Interviewer: What is the target?

Designer: A DUF600 family protein from Prevotella, or possibly one domain of it. The site spans several strands, nearby loops and flanking helices.

Interviewer: The binder is an antibody Fv, with each chain numbered sequentially.

The target sequence is: MTIDEIYEVIANGVVACLSTEVWDKAVLYVQGDNTYVETTGIYECKGKTFNLNTHNIDTEVSFALMELHEITTAENSNQWNRATFTIFHDGNFNMEFQWDQELADEINSLS

The starting heavy and light chains are: VH: QVQLVQSGPEVKKPGTSMKISCKASGFNFSRYSMQWVRQARGQRLEWIGWIHHIPDETNYAQKFQERVTITRDMSTSTAYMELSSLRSEDTAVYYCAASLLRITGFVYWGQGTLVTVSS VL: DIQMTQSPSSLSASVGDRVTITCRASQSVYKYLNWYQQKPGRAPKLLIYAASKLVSGVPSRFSGSGSGTDFTLTISSLQPEDFATYYCQQTFMVPFTFGQGTKLEIK

Predicted structure:
Amino acid sequence: MTIDEIYEVIANGVVACLSTEVWDKAVLYVQGDNTYVETTGIYECKGKTFNLNTHNIDTEVSFALMELHEITTAENSNQWNRATFTIFHDGNFNMEFQWDQELADEINSLS
Amino acid sequence: QVQLVQSGPEVKKPGTSMKISCKASGFNFSRYSMQWVRQARGQRLEWIGWIHHIPDETNYAQKFQERVTITRDMSTSTAYMELSSLRSEDTAVYYCAASLLRITGFVYWGQGTLVTVSS
Amino acid sequence: DIQMTQSPSSLSASVGDRVTITCRASQSVYKYLNWYQQKPGRAPKLLIYAASKLVSGVPSRFSGSGSGTDFTLTISSLQPEDFATYYCQQTFMVPFTFGQGTKLEIK
């Protein structure tokens, strides 16, 4: 997929998790790499924050995120293990990537 | 040293409630989801539910949905599971467990709490 | 709910034997498959996560393989301390379900 197609899959999948048509923004919190993805989320409506249930989010979103990880970390340019996807009711969105060293250390300690 | 220390055994009458505590130490409690699992004598392990670490979000297996409440207290690094309307078939050993991610499984386990429900 | 089916339900073997236990999921769980060892009166112990990743401190005679619906736990050369019940578990989606267990007994 292209980057634009990846973001469209993610955006559509997040919006599909909303149980209401009244919302201002939704945020998907991502942990993962090119082999696994785990998500949680929130949405805001009129200044109040609610949980976004992502436990059964469309698996196409998970694969899009894994492909995005592979593309964006190619040539070791910008390593990440967390991402924050924000989408607004008007359809505008952004993605921020983060490196969480404590998460990396905890995973490495398991094996 | 990682530990999950559960409250002691309980004997309960049908129709009452029980609440088990699970105190964590030796890891960053705020980064782990807390899981609850039970095992009746000679039976398989049965997942009850969890509380996710961020945000504090709970999910329960359907058979427990109307009777179980899972909570946690960040200031004491303690998770709790309460089961109401107890029946004899709720007699089991109840375990808490901790997971970093779903993909990493349940890496730390409490010692178990025997709950006996009899009249 | 995703059903997890283990085979065999019980197994007798001798020290030094190679043992294989299988686990089948009713739908794909990808690599969200864990293996646990449980001894009588004790809590389960995680051996393998992500289908094949060995937990720190678990002996290298334990290995896991598979993805999707079919998974295998292998013990390459049984030791006396390996006689226990083994459980698979999926953590792909709630409820996180366990197999019925495989009891490994001394022959």

What kind of evidence is there?

Designer: All structures and binding effects here come from computation, not experiment. Each variant is compared with the parent, the best design so far. Antibody residues are labelled heavy or light; the others belong to the target.

Interviewer: What does light Phe92Met do in CDR-L3?

Designer: Predicted binding is unchanged. Methionine rests against target Thr59 as phenylalanine does, so either hydrophobic side chain seems adequate there.

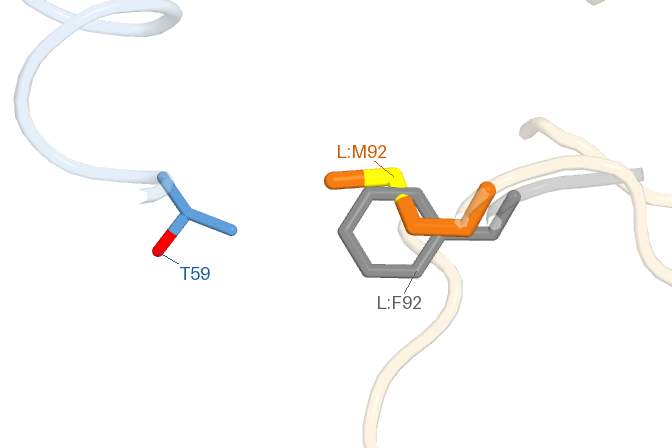
Light Phe92Met beside Thr59, with the old side chain gray, the new one orange and target residues blue. Throughout, dashed lines are the polar contacts of just the one model drawn; the description keeps to bonds found in a majority of the models.

Interviewer: And heavy Pro55Leu, in CDR-H2?

Designer: It ranks about the same. Proline lies against Thr40 and Asn51, whereas leucine only grazes Ile42 and Asn51. Heavy Ile54 also loses its backbone hydrogen bond to Thr40, apparently at little cost.

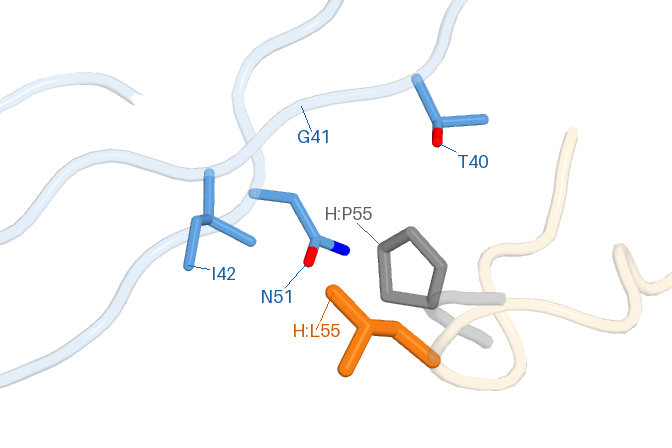
Heavy Pro55Leu near target Thr40, Ile42 and Asn51.

Interviewer: What about heavy Arg102Asn with light Tyr49His?

Designer: A large predicted loss, with no reliable pose. In the parent, the CDR-H3 arginine forms a salt bridge with Glu38, and the framework tyrosine contacts Leu110 and hydrogen-bonds to Ser111. Neutral asparagine cannot make that bridge, but either change could be responsible.

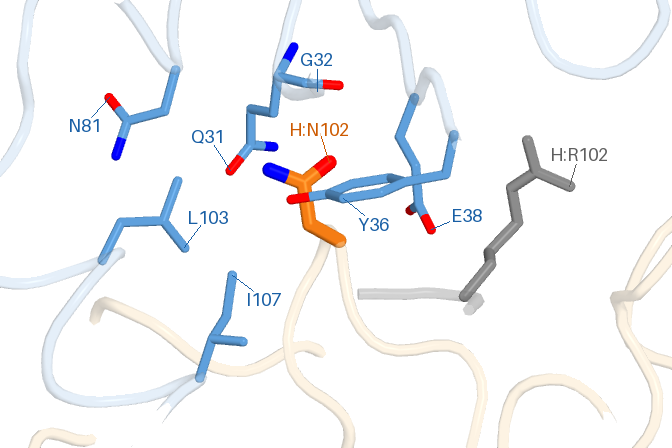
Heavy Arg102Asn, overlaid on the parent's pose, near target Tyr36 and Glu38.

Interviewer: How does heavy Pro55Arg fare?

Designer: Predicted binding stays level. Arginine reaches Ile42 and hydrogen-bonds to Asn51, but the heavy Ile54 bond to Thr40 disappears, so the effects may cancel.

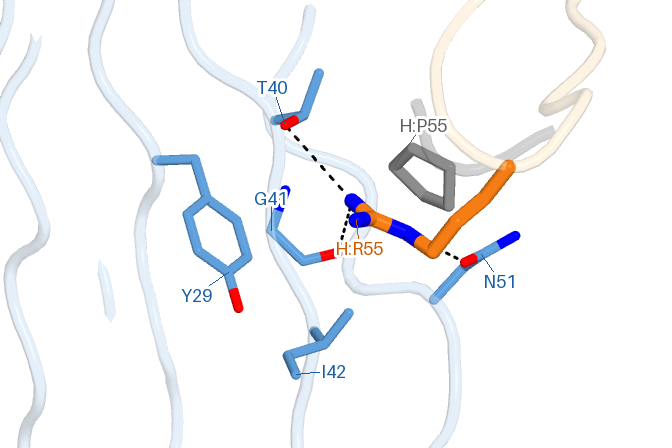
Heavy Pro55Arg near target Thr40, Ile42 and Asn51.

Interviewer: And heavy Thr104Gly, in CDR-H3?

Designer: It is predicted to bind far more weakly, and its placement is uncertain. Threonine sits against Leu110. Glycine removes that side chain and may make the loop too flexible.

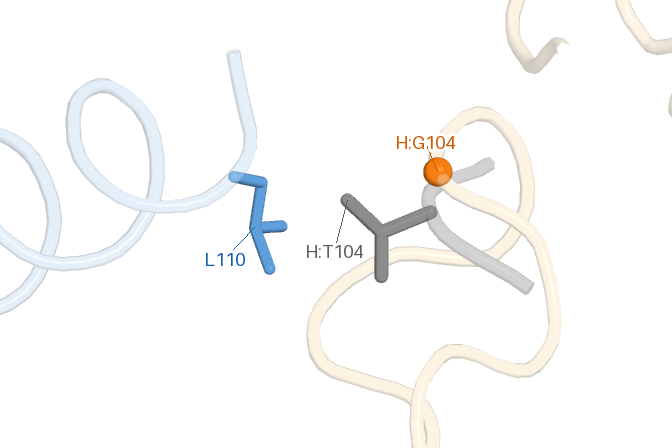
Heavy Thr104Gly beside target Leu110.

Interviewer: What happens with heavy His53Tyr and heavy Leu101Glu?

Designer: Predicted binding is reduced. Where histidine merely brushes Gln31, tyrosine hydrogen-bonds to Gln31 and Arg82. Glutamate keeps leucine's contacts with Gln31, Tyr36, Glu38 and Ile107 and bonds to Gln31, but puts negative charge beside Glu38. Repulsion may outweigh the new bonds, though neither change is tested alone.

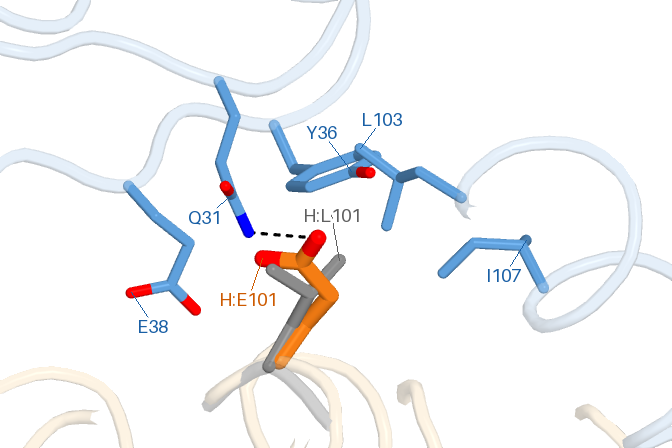
Heavy Leu101Glu among target Gln31, Tyr36, Glu38 and Ile107.

Interviewer: And heavy Ile54Arg with light Tyr49Leu?

Designer: The pair ranks level with the parent. Arginine loses the backbone bond to Thr40, and leucine gives up the Ser111 bond and scarcely reaches Leu110. Light Ser56 gains a hydrogen bond to the Ser109 backbone, perhaps compensating. The tyrosine appears replaceable in this setting.

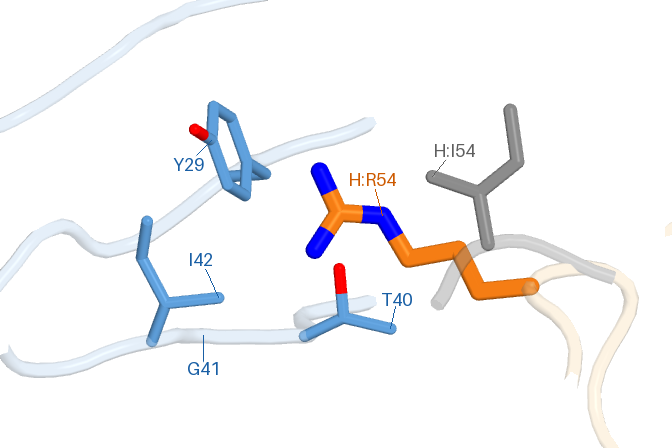
Heavy Ile54Arg near target Tyr29 and Thr40.

Interviewer: What about heavy Ile54Glu with heavy Pro55Arg?

Designer: Predicted binding is improved, and this becomes the parent. Glutamate lies against Thr40 and forms a salt bridge with Arg82, while arginine contacts Tyr29 and Ile42 and hydrogen-bonds to Thr40. Heavy Arg102 trades its Glu38 salt bridge for bonds to His55. Since Pro55Arg alone makes no difference, the glutamate's charge pairing probably matters, possibly with the arginine's help.

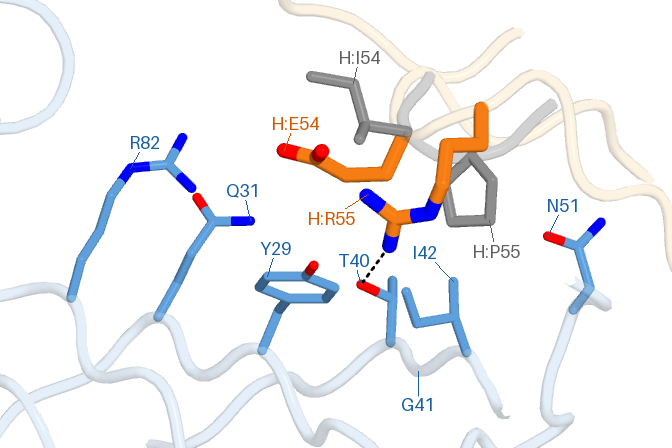
Heavy Ile54Glu and Pro55Arg near target Tyr29, Thr40, Ile42 and Arg82.

Interviewer: How does heavy Arg55Trp compare?

Designer: It ranks worse. Tryptophan still touches Tyr29 and Ile42 but drops the hydrogen bond to Thr40, and heavy His52 loses its bond to Glu38. The bulky ring may unsettle this polar network.

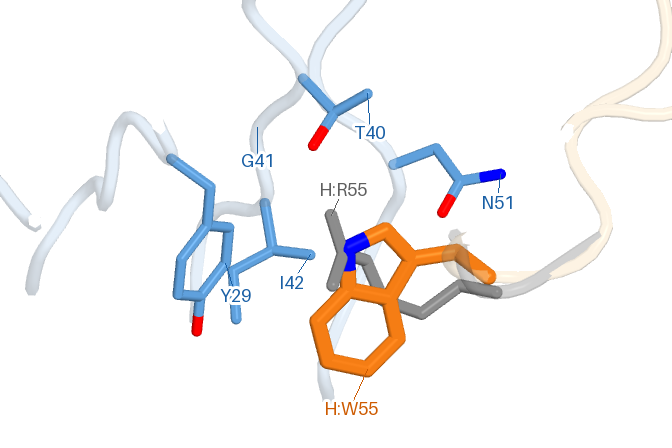
Heavy Arg55Trp near target Tyr29, Thr40 and Ile42.

Interviewer: And heavy Arg31Pro, in CDR-H1?

Designer: Predicted binding is sharply reduced. Arginine forms salt bridges with Asp100 and Glu102, despite the like charge of Arg82 nearby. Proline makes no lasting contact, and bonds to His55 vanish elsewhere. Both the missing charge and a constrained backbone could contribute.

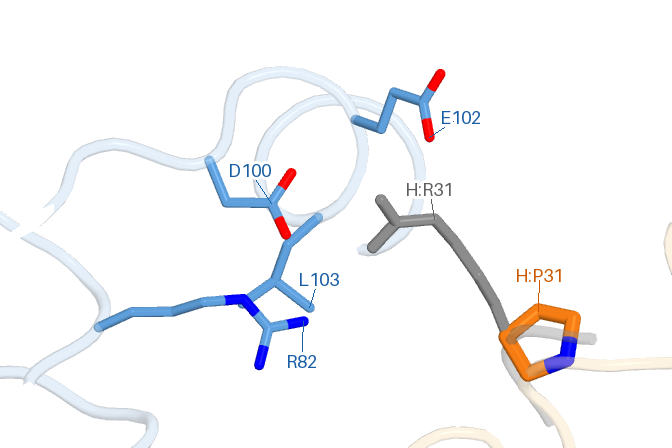
Heavy Arg31Pro near target Arg82, Asp100 and Glu102.

Interviewer: What about heavy Arg31Lys with light Met93Ser?

Designer: That is a predicted loss. Lysine stays near Arg82 but makes neither salt bridge, suggesting that positive charge needs arginine's reach and shape here. Serine also abandons methionine's contact with Asn56, so the cost may be shared.

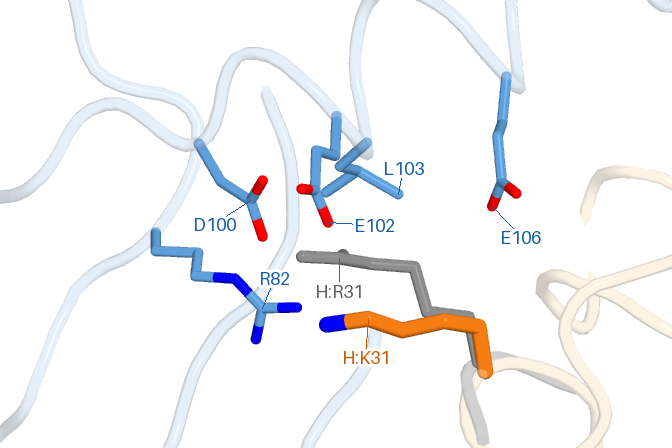
Heavy Arg31Lys near target Arg82, Asp100 and Glu102.

Interviewer: And light Met93Phe?

Designer: It is predicted to bind more tightly and becomes the parent. The contact moves from Asn56 in a loop to Thr59 in a helix. The rigid ring may fit better against threonine's methyl group, even though some CDR-H3 contacts fade.

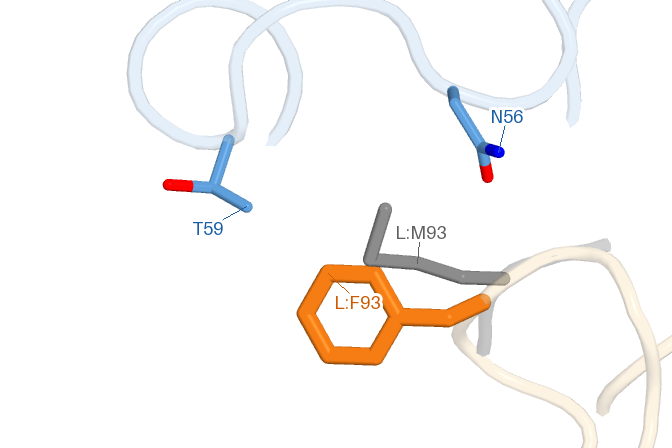
Light Met93Phe near target Asn56 and Thr59.

Interviewer: What do heavy Arg55Trp and light Phe93Glu do together?

Designer: They rank far worse. Tryptophan again lacks the Thr40 bond, while glutamate leaves Thr59 and only skims Asn56. Light Val94 loses its backbone bond to Asn56 too. The drop exceeds tryptophan's on the earlier parent, suggesting that exchanging the ring for a charge adds harm.

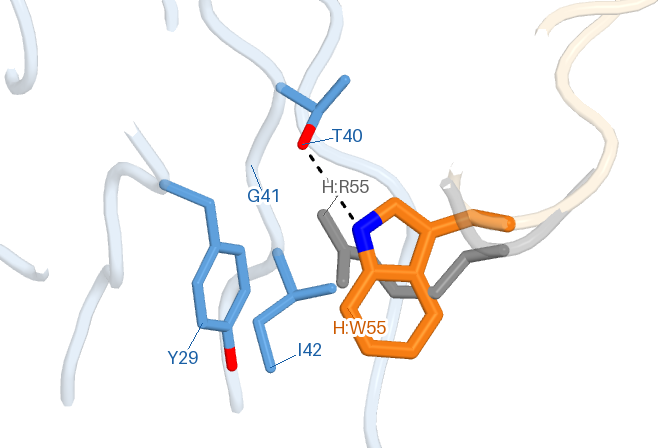
Heavy Arg55Trp near target Tyr29 and Thr40.

Interviewer: And heavy Glu54Trp with heavy Arg55Tyr?

Designer: Predicted binding falls steeply. Tryptophan spreads over Tyr29, Gln31, Thr39 and Thr40, and tyrosine meets Tyr29, but the Arg82 salt bridge and Thr40 hydrogen bond are gone. Aromatic bulk seems a poor substitute for polar pairing on these strands.

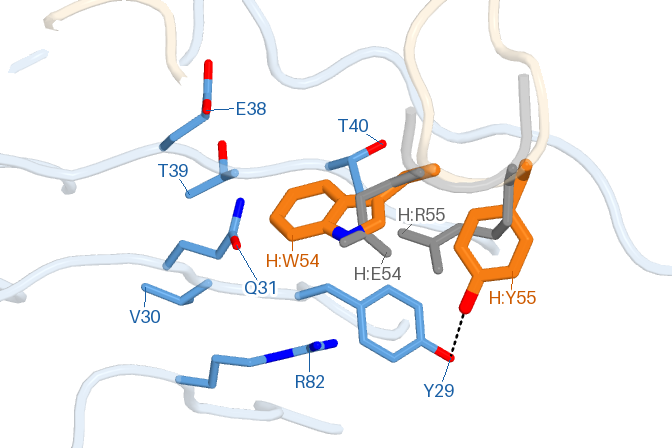
Heavy Glu54Trp and Arg55Tyr near target Tyr29, Gln31, Thr40 and Arg82.

Interviewer: What about light Lys31Ile with light Phe92Trp?

Designer: A predicted gain, and both carry into the new parent. Tryptophan extends beyond Thr59 to Ser62, Phe63 and Met66, a largely hydrophobic helix face. Isoleucine just brushes Thr35, where lysine makes no stable contact, and neighbouring light Tyr30 gains a hydrogen bond to the Thr35 backbone. The larger ring is a plausible cause, but it isn't tested alone.

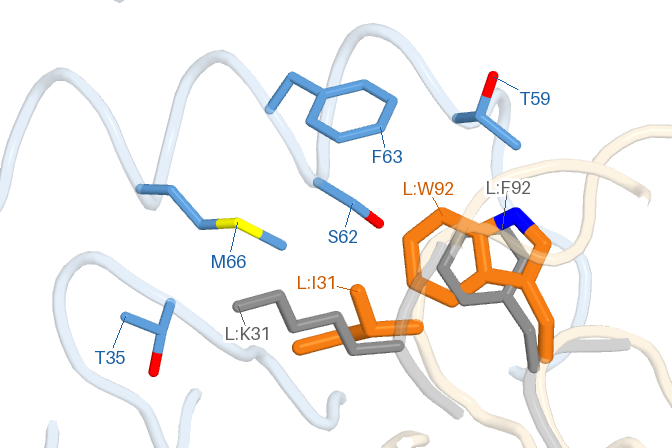
Light Lys31Ile and Phe92Trp near target Thr35, Thr59, Phe63 and Met66.

Interviewer: And heavy Arg55Glu with light Tyr30Leu?

Designer: This variant is predicted to bind more weakly. Glutamate loses Tyr29 and Thr40, and might repel heavy Glu54. Leucine keeps Phe63 but gives up tyrosine's contacts with Met66 and Thr35, including the hydrogen bond. Either loss could matter.

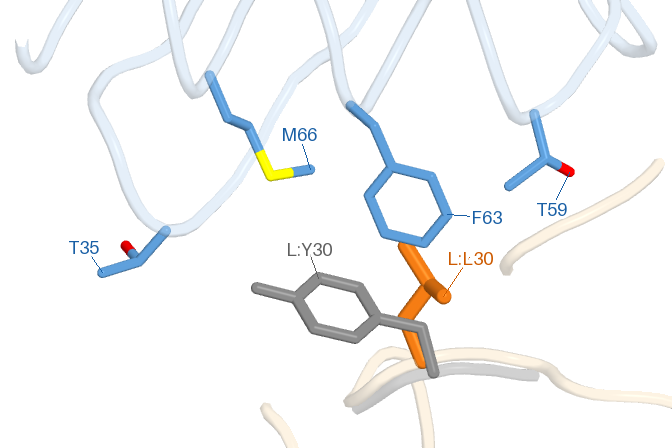
Light Tyr30Leu near target Thr35, Phe63 and Met66.

Interviewer: How about heavy Thr104Leu with light Leu54Pro?

Designer: Predicted binding is unchanged. The new leucine only grazes Ile107 and Leu110, and proline loses a faint CDR-L2 contact with Leu110 and Ser111. Heavy Leu100 now reaches Leu110, perhaps compensating. Glycine's penalty at heavy 104 may therefore reflect loop flexibility more than lost packing.

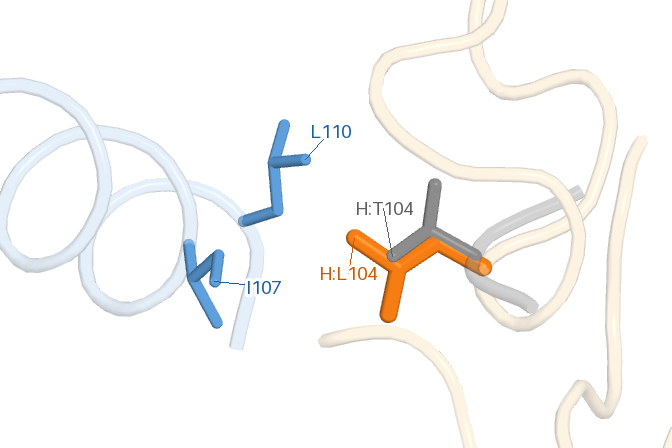
Heavy Thr104Leu near target Ile107 and Leu110.

Interviewer: And heavy Arg55Gln with light Phe93Met?

Designer: It ranks worse. Glutamine preserves the Tyr29 contact and Thr40 bond, while methionine returns from Thr59 to Asn56. Heavy Trp50 and Glu57 also lose hold of His55. Undoing the earlier phenylalanine gain could explain the result, though glutamine may contribute.

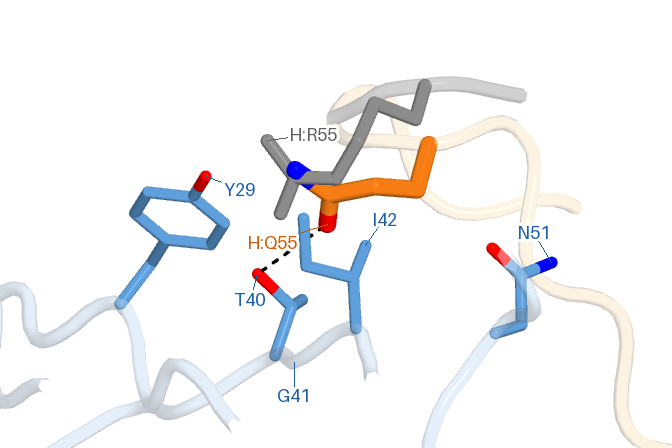
Heavy Arg55Gln near target Tyr29, Thr40 and Asn51.

Interviewer: Which design is best overall?

Designer: The one with heavy Ile54Glu and Pro55Arg, plus light Lys31Ile, Phe92Trp and Met93Phe. It ranks far better than the start in predicted binding, with a confidently modelled interface.

Its sequences are: VH: QVQLVQSGPEVKKPGTSMKISCKASGFNFSRYSMQWVRQARGQRLEWIGWIHHERDETNYAQKFQERVTITRDMSTSTAYMELSSLRSEDTAVYYCAASLLRITGFVYWGQGTLVTVSS VL: DIQMTQSPSSLSASVGDRVTITCRASQSVYIYLNWYQQKPGRAPKLLIYAASKLVSGVPSRFSGSGSGTDFTLTISSLQPEDFATYYCQQTWFVPFTFGQGTKLEIK

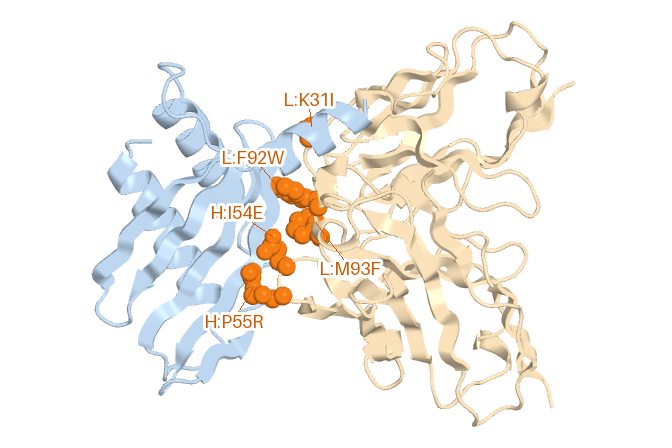
The final complex, with the target pale blue, the binder pale orange and side chains differing from the start as orange spheres.

Interviewer: What does this target want from a binder?

Designer: The predictions favor matched charges and hydrogen bonds around the strands: heavy Arg31 facing Asp100 and Glu102, heavy Glu54 facing Arg82, and heavy Arg55 bonding to Thr40. On the helix from Thr59 to Met66, they favor aromatics at light 30, 92 and 93.

In the model, CDR-H3 holds the centre, with heavy Leu100, Leu101 and Ile103 covering a hydrophobic patch of Leu103, Ile107 and Tyr36, and heavy Arg102 against Glu38 and His55.

The single changes argue against proline at heavy 31, glycine at heavy 104 and tryptophan at heavy 55. Less certainly, the paired changes argue against acid at heavy 101 or light 93, replacing heavy Arg102, and filling heavy 54 and 55 with aromatic rings.